Client: My target is a TNase-like domain-containing protein from Fundidesulfovibrio: MKTRLAAVFLLSVVAAQAWAFSGRVSNVHDGDTITVDGTRVRLYGIDAPELAQPGGHASRDFLASLVEGRSVEVKVVDTDAYGRKVGLVRAPGADDVNAAMVKAGHAWVYRKYCQNCYAMLLAEKLARYRSLGLWDEPGKPVPPWVWRKRHGRTR

The starting binder is this nanobody: QVQLQESGGGLVQAGGSLRLSCAASGTISSIDAVGWYRQAPGKERELVAGIIGESYTFYADSVKSRFTISRDNAKNTVYLQMNSLKPEDTAVYYCAAALGALSPDAYWGQGTQVTVSS

A model of the two together, with the target as the first chain:
Amino acid sequence: MKTRLAAVFLLSVVAAQAWAFSGRVSNVHDGDTITVDGTRVRLYGIDAPELAQPGGHASRDFLASLVEGRSVEVKVVDTDAYGRKVGLVRAPGADDVNAAMVKAGHAWVYRKYCQNCYAMLLAEKLARYRSLGLWDEPGKPVPPWVWRKRHGRTR
Amino acid sequence: QVQLQESGGGLVQAGGSLRLSCAASGTISSIDAVGWYRQAPGKERELVAGIIGESYTFYADSVKSRFTISRDNAKNTVYLQMNSLKPEDTAVYYCAAALGALSPDAYWGQGTQVTVSS
């Protein structure tokens, strides 16, 4: 078992540059988090409802319909303190999976740390106007950051 | 394939007006939404105005009441009327189109420069 820790070390050094990798999606955790070849990937620029939140299972299932069991490309734009990759995902039939989640009404645009998210703002406006996904429910859907605050973090 | 072309930019004195056009070409049955964005040097691109469907419009606070977006469906063209221009409106202006939930990406034009001199 001679060099696995050294490989992890080399990957962390490369993380200072934008880079991409491809791999098979083995798990879809919720509407903004997947596992790709053992690497946990958070979809950059969006915030999906929590699984326990109204719309959470629908959001997860929609993401799974795009990526589950398929080979995807991930363009890494950040790595968090836990080693999760934060990235843009491309799948067969969906050149921009992150935007597809917003266009279908299954996630909010999360602009706080996202430079190129401005393109998705028009998509979110359109999804709201068309009452898609989250926007089809009576009343205002609760944003995930508000829901997490009310219920504590459940992840 | 949809192609977008912006026009109508140029140099104008503060307080002046310009009308930008975003013409769509190619085979399209409908453009669901069009947004006007701008990007000043060293700044992030921002959404300043948009039109959804035939008549639902929205504006950024910084341009509200000064800019008016309108749509001519017969020409597949969206206009941005910019009045009472200020030096801080100086930017490259881009249009972007969103086509239904089935389109994965926004379509972008190449941009038109607007320069407002004091």
């Amino acid at each position: 078992m001679k060099t696995r820790l050294a490989a992890v070390f080399l990957l962390s050094v490369v993380a200072a540059q934008a880079w991409a990798f491809s791999g098979r999606v083995s798990n879809v955790h919720d509407g903004d988090t997947i596992t790709v070849d053992g690497t946990r990937v958070r979809l950059y620029g969006i915030d999906a409802p929590e699984l326990a939140q109204p719309g959470g299972h629908a959001s997860r299932d929609f993401l799974a319909s795009l990526v589950e069991g398929r080979s995807v490309e991930v363009k890494v734009v950040d790595t968090d303190a836990y080693g999760r990759k934060v990235g843009l995902v491309r799948a067969p039939g969906a050149d921009d999976v992150n935007a597809a989640m917003v266009k279908a009404g299954h996630a909010w645009v999360y602009r706080k740390y996202c430079q190129n998210c401005y393109a998705m703002l028009l998509a979110e406006k359109l999804a709201r106007y068309r009452s898609l996904g989250l926007w089809d429910e009576p009343g205002k859907p609760v944003p995930p950051w508000v829901w997490r605050k009310r219920h504590g973090r459940t992840r | 394939q949809v192609q977008l072309q912006e026009s109508g930019g140029g140099l104008v004195q503060a307080g002046g007006s310009l009308r930008l056009s975003c013409a769509a070409s190619g085979t399209i049955s409908s453009i669901d939404a069009v947004g006007w964005y701008r990007q000043a040097p060293g700044k992030e691109r921002e959404l300043v105005a948009g039109i959804i469907g035939e008549s639902y419009t929205f504006y950024a606070d910084s341009v509200k009441s000064r800019f008016t977006i309108s749509r001519d469906n017969a020409k597949n063209t969206v206009y941005l009327q910019m009045n009472s221009l200020k030096p801080e409106d100086t930017a490259v202006y881009y249009c972007a189109a969103a086509l239904g939930a089935l389109s994965p990406d926004a379509y972008w034009g190449q941009g038109t420069q607007v320069t407002v001199s004091s």

Where do they meet?

Consultant: On a mostly helical patch. Target Tyr118, Ala119, Leu121, Leu122, Ala123, Leu126 and Tyr129 offer a largely nonpolar surface, accompanied by charged Lys125 and Arg130. Another stretch supplies Ala99, Ala100, Lys103 and Ala104, with Asp96 in a loop. Numbering is sequential along each chain, without an antibody scheme. All structures and binding effects here are computed, not measured.

Client: Taking that nanobody as the baseline, does the p.Ala33Pro mutant hold on as well?

Consultant: No, it is predicted to hold on far less well. Binder Ala33 in CDR1 rests against target Leu122, and the mutant has no reliable placement. Proline may distort the loop's backbone.

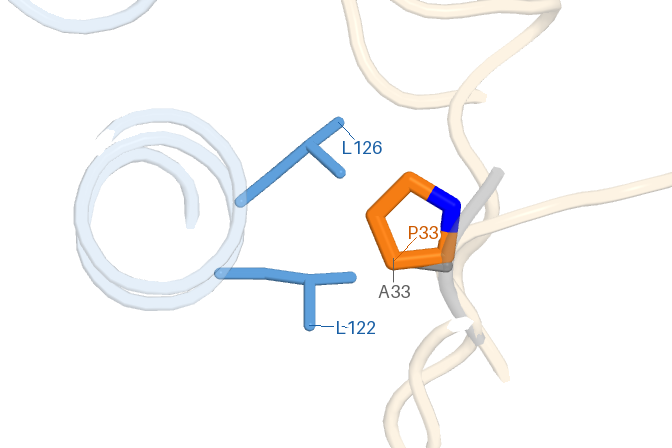
The p.Ala33Pro edit overlaid on the baseline pose, with the old side chain gray, the new one orange, and target Leu122 and Leu126 blue. Throughout, dashed lines are the polar contacts of just the one model drawn; the text goes by what most predictions agree on, which may be fewer bonds.

Client: What is your verdict on p.Phe58Asp?

Consultant: Very unfavourable; predicted binding drops sharply. The binder's Phe58 ring in CDR2 lies against target Leu122 and Lys125. Aspartate yields no convincing complex, probably because a small, charged group cannot replace that nonpolar cover.

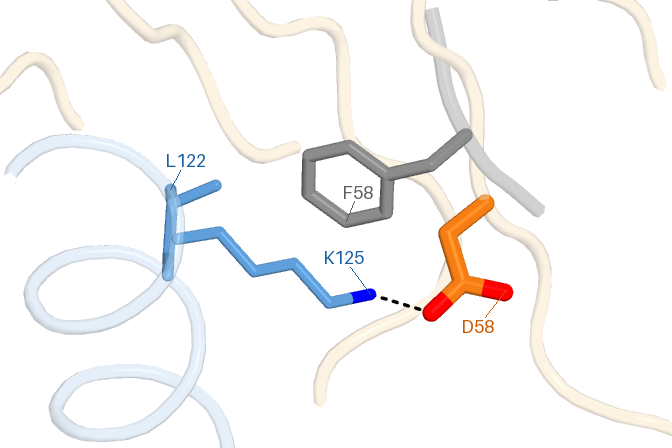
The p.Phe58Asp edit beside target Leu122 and Lys125.

Client: Is binding preserved, improved or reduced by p.Phe58Gln with p.Ala106Pro?

Consultant: Greatly reduced, in the prediction, and the pose is uncertain. Binder Ala106 has no consistent contact, so losing the Phe58 ring is a natural suspect, but proline could also disturb CDR3.

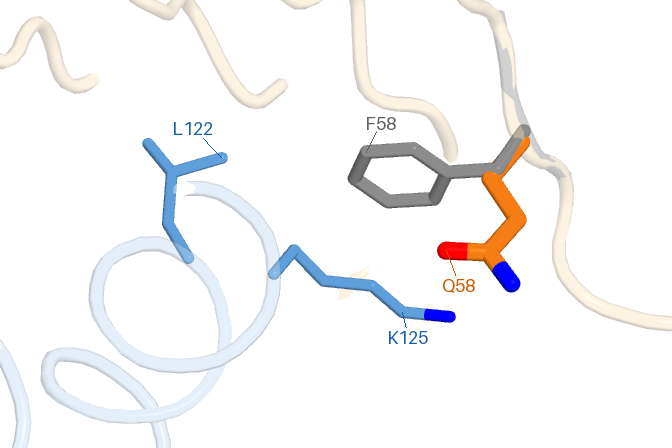
The p.Phe58Gln edit overlaid on the baseline pose, with target Leu122 and Lys125.

Client: How would you characterise p.Ala101Phe?

Consultant: Unfavourable: modelled binding suffers. Binder Ala101 in CDR3 only grazes target Lys103. A bulky ring may not fit there, though the mutant gives no dependable structure to confirm that.

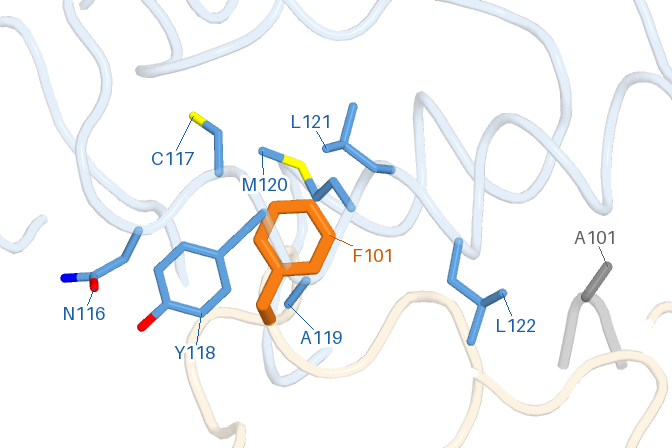
The p.Ala101Phe edit overlaid on the baseline pose, with target Asn116 through Leu122.

Client: Sort p.Phe58Met with p.Asp105Leu: stronger binder, weaker binder or no change?

Consultant: A much weaker predicted binder, with no settled pose. Removing binder Asp105 should ease repulsion from target Asp96, but methionine lacks the flat ring that meets target Leu122 and Lys125. Either edit could be responsible.

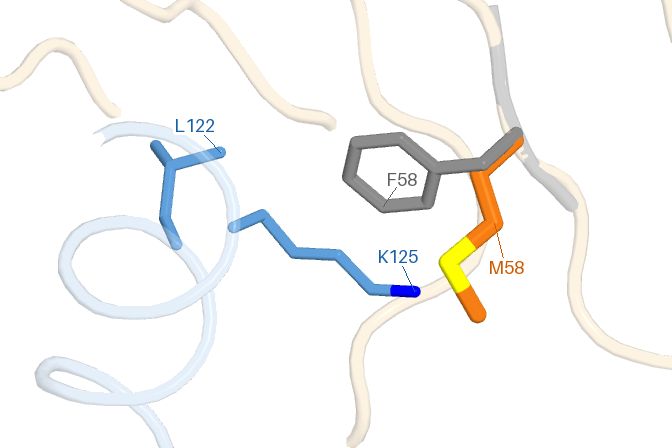
The p.Phe58Met edit overlaid on the baseline pose, with target Leu122 and Lys125.

Client: Is p.Ala96Val with p.Ala101Trp a gain or a loss?

Consultant: Seemingly a loss, as computed. Binder Ala96 and Ala101 just brush target Leu122 and Lys103, respectively. Enlarging both leaves the docking uncertain, perhaps through crowding.

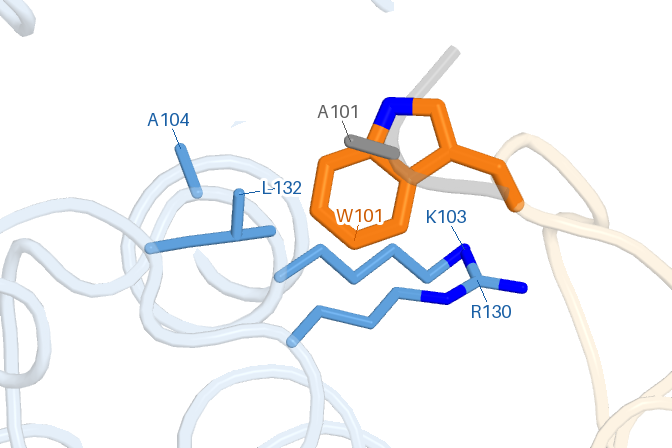
The p.Ala101Trp edit with target Lys103, Ala104, Arg130 and Leu132.

Client: Does p.Tyr56His hold on as well as the baseline?

Consultant: Yes, and even better by prediction, so it becomes the baseline. Either ring at this CDR2 position leans on target Tyr129, while binder Ala106 gains contact with target Ala119. The local contact does not explain the improvement.

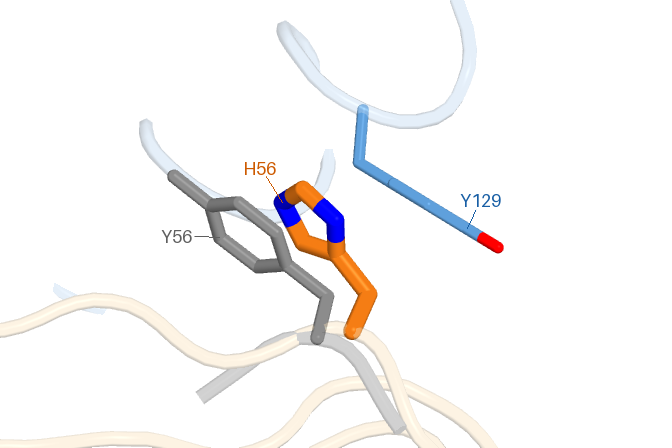
The p.Tyr56His edit beside target Tyr129.

Client: What verdict does p.Ala98Leu get?

Consultant: Highly favourable; predicted binding rises greatly, and the edit is kept. Binder Ala98 in CDR3 meets only target Leu122, whereas leucine also reaches Ala123. The longer nonpolar side chain probably fills spare room against the helix.

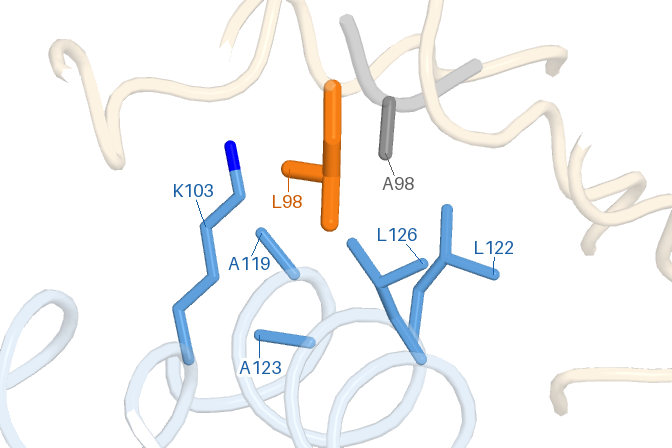
The p.Ala98Leu edit with target Lys103, Ala119, Leu122, Ala123 and Leu126.

Client: Does p.Ala96Phe with p.Ser103Thr preserve, improve or reduce binding?

Consultant: It greatly reduces modelled binding. Binder Phe96 reaches target Tyr118, Ala119 and Leu122, while binder position 103 trades a backbone hydrogen bond with target Lys103 for contact with Ala94 and Ala100. The framework loses hydrogen bonds from Glu44 and Arg45 to target Tyr118, and its Leu47 leaves target Leu121. The new ring may wedge the framework away.

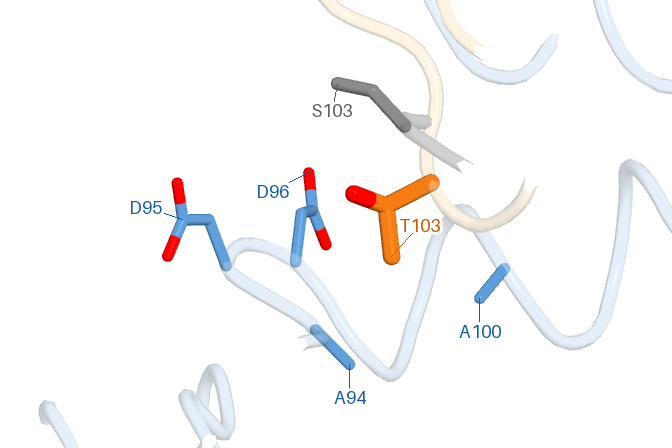
The p.Ser103Thr edit with target Ala94, Asp95, Asp96 and Ala100.

Client: Characterise p.Pro104Val with p.Asp105Lys.

Consultant: Neutral: predicted binding is about the same, so the baseline stays. Binder Val104 retains target Ala99 and Ala100, exchanging Asp96 for Lys103. Binder Lys105 removes a negative charge near target Asp95 and Asp96 but finds no lasting partner.

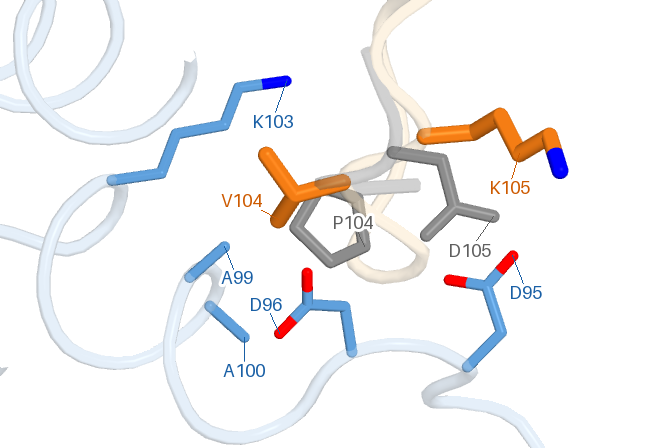
The p.Pro104Val and p.Asp105Lys edits with target Asp95, Asp96, Ala99, Ala100 and Lys103.

Client: Which bin takes p.Gly100Val with p.Ala101Gly: stronger, weaker or unchanged?

Consultant: Stronger, as predicted, and both edits join the baseline. The backbone hydrogen bond to target Lys103 moves from binder position 100 to Gly101, leaving Val100 without a steady partner. Binder Ala33, Leu47 and Leu98 gain contact with target Leu126, Leu122 and Lys103, respectively, though some other contacts lapse. Glycine's flexibility may help the loop settle, but neither edit can take sole credit.

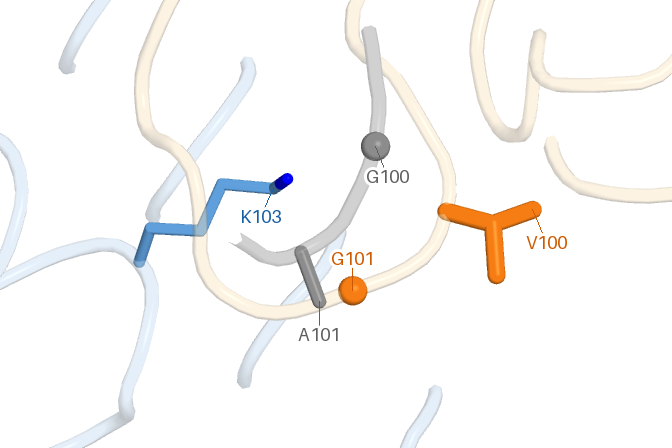
The p.Gly100Val and p.Ala101Gly edits beside target Lys103.

Client: Would you call p.Gly35Arg a gain or a loss?

Consultant: A large predicted loss. Binder Gly35 in CDR1 skims target Leu122, and the mutant finds no credible pose. There is probably no room for a long, charged side chain.

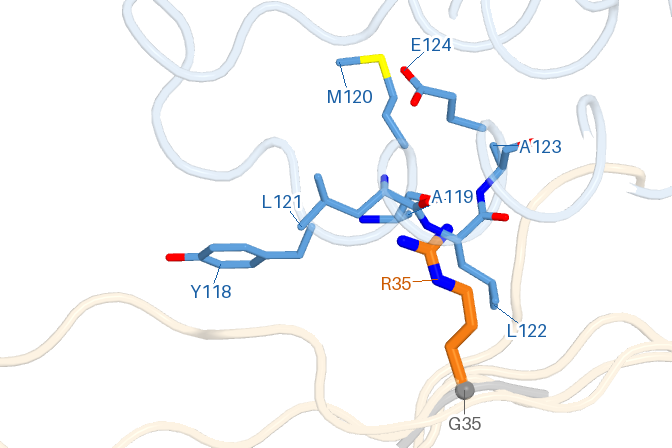
The p.Gly35Arg edit overlaid on the baseline pose, with target Tyr118 through Glu124.

Client: Does p.Gly35Leu with p.Ile52Glu hold on as well?

Consultant: No, its expected hold is far weaker, with no trustworthy placement. Leucine may crowd target Leu122, while glutamate puts charge where binder Ile52 covers target Leu126 and Tyr129. Their effects cannot be separated.

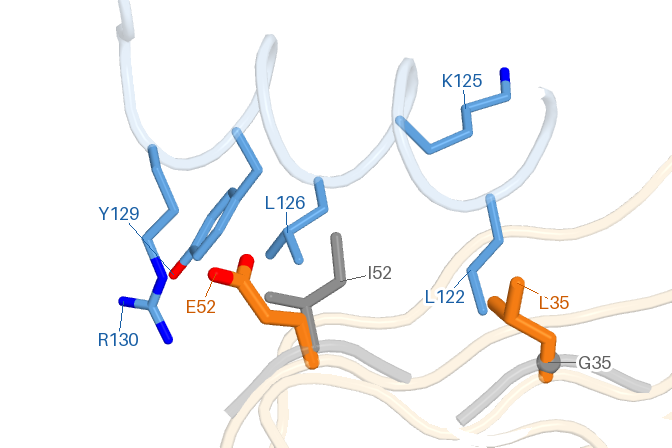
The p.Gly35Leu and p.Ile52Glu edits overlaid on the baseline pose, with target Leu122, Lys125, Leu126, Tyr129 and Arg130.

Client: Your verdict on p.Val100Leu?

Consultant: Neutral; computed binding is essentially flat, and valine stays. Neither side chain consistently touches the target, which probably explains the indifference.

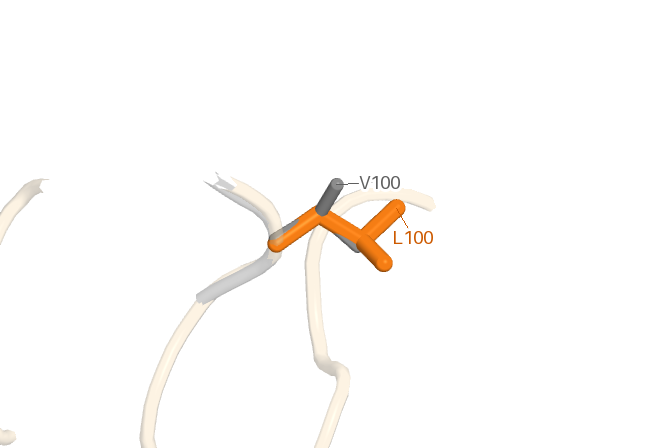
The p.Val100Leu edit, with no target residue close enough to draw.

Client: Is binding preserved, improved or reduced after p.Asp32Ala with p.Pro104Leu?

Consultant: Reduced, by prediction. Binder Ala32 still touches target Leu126 but cannot make aspartate's salt bridge with Arg130. Binder Leu104 keeps target Ala99 and loses Ala100, and binder Ala33 and Leu98 also shed contacts. Both edits could contribute.

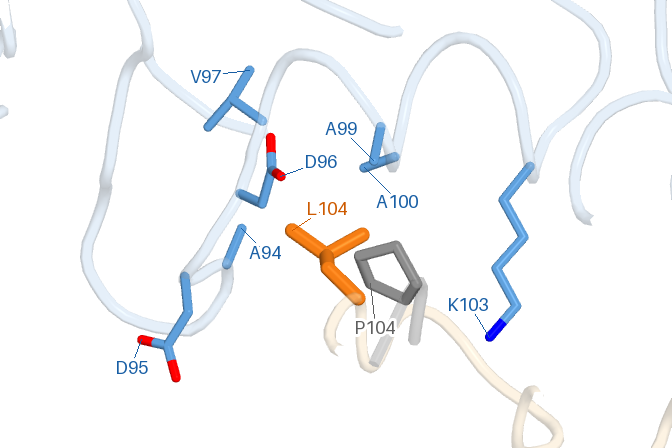
The p.Pro104Leu edit with target residues including Asp96, Ala99, Ala100 and Lys103.

Client: Describe the effect of p.Phe58Leu with p.Pro104Ala.

Consultant: Unfavourable: predicted binding suffers. Binder Leu58 reaches target Lys125 but no longer Leu122, whereas binder Ala104 retains target Ala99 and Ala100. That suggests the missing ring matters, though binder Leu98 also loses target Lys103, and removing proline may loosen CDR3.

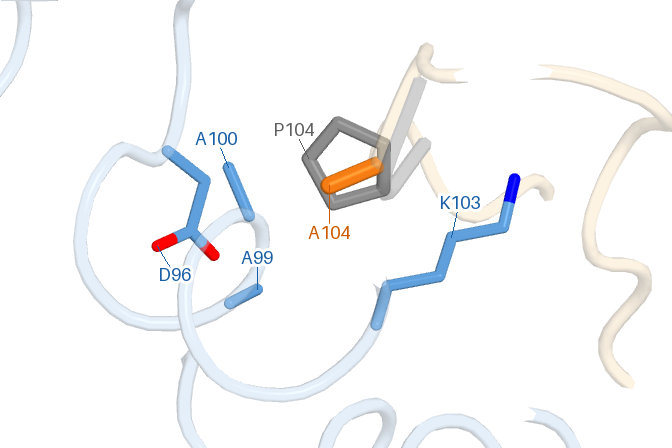
The p.Pro104Ala edit with target Asp96, Ala99, Ala100 and Lys103.

Client: Where does p.His56Tyr fall: stronger, weaker or no change?

Consultant: No appreciable predicted change, so histidine stays. Both rings rest on target Tyr129. Since this reversal costs little, histidine's earlier advantage may depend on the surrounding sequence.

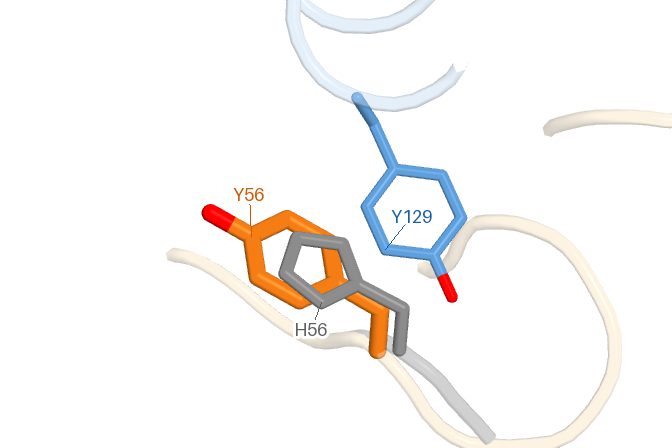
The p.His56Tyr edit beside target Tyr129.

Client: Which design is best overall?

Consultant: The one carrying p.Tyr56His, p.Ala98Leu, p.Gly100Val and p.Ala101Gly. It is predicted to bind far better than the start, with a confidently modelled interface.

Its sequence is: QVQLQESGGGLVQAGGSLRLSCAASGTISSIDAVGWYRQAPGKERELVAGIIGESHTFYADSVKSRFTISRDNAKNTVYLQMNSLKPEDTAVYYCAALLVGLSPDAYWGQGTQVTVSS

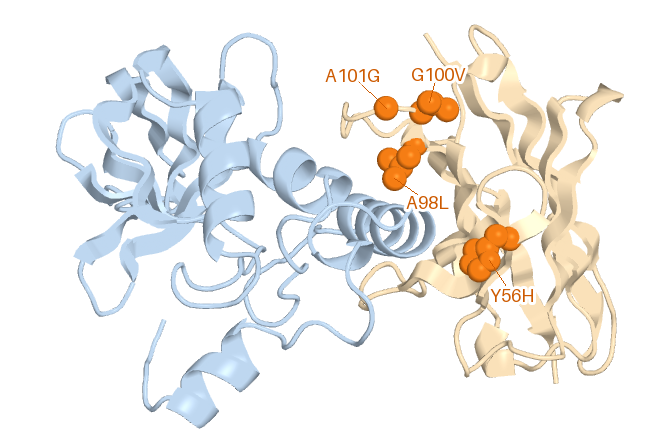
The whole final complex, with the target pale blue, the binder pale orange and side chains differing from the start as orange spheres.

Client: What does this target want from a binder?

Consultant: The predictions favour nonpolar cover around target Leu122 and Leu126, supplied by binder Ala33, Leu47, Ile52, Phe58 and Leu98. Leucine at 98 brings the clearest gain, and every mutant lacking Phe58 fares worse. Binder Tyr37, Glu44, Arg45 and Trp108 gather around target Tyr118, while histidine or tyrosine at binder position 56 meets target Tyr129.

The favoured design also pairs acidic binder Asp32 with target Arg130, hydrogen-bonds its CDR3 backbone to target Lys103, and rests Pro104 on target Ala99 and Ala100.

On the binder, the predictions favour small residues at 35 and 101, and probably at 96, where the evidence comes only from paired edits. Position 100 accepts valine or leucine alike. They argue against proline at 33, against replacing the nonpolar contacts with charges, and against adding bulk merely because a residue lies close to the target.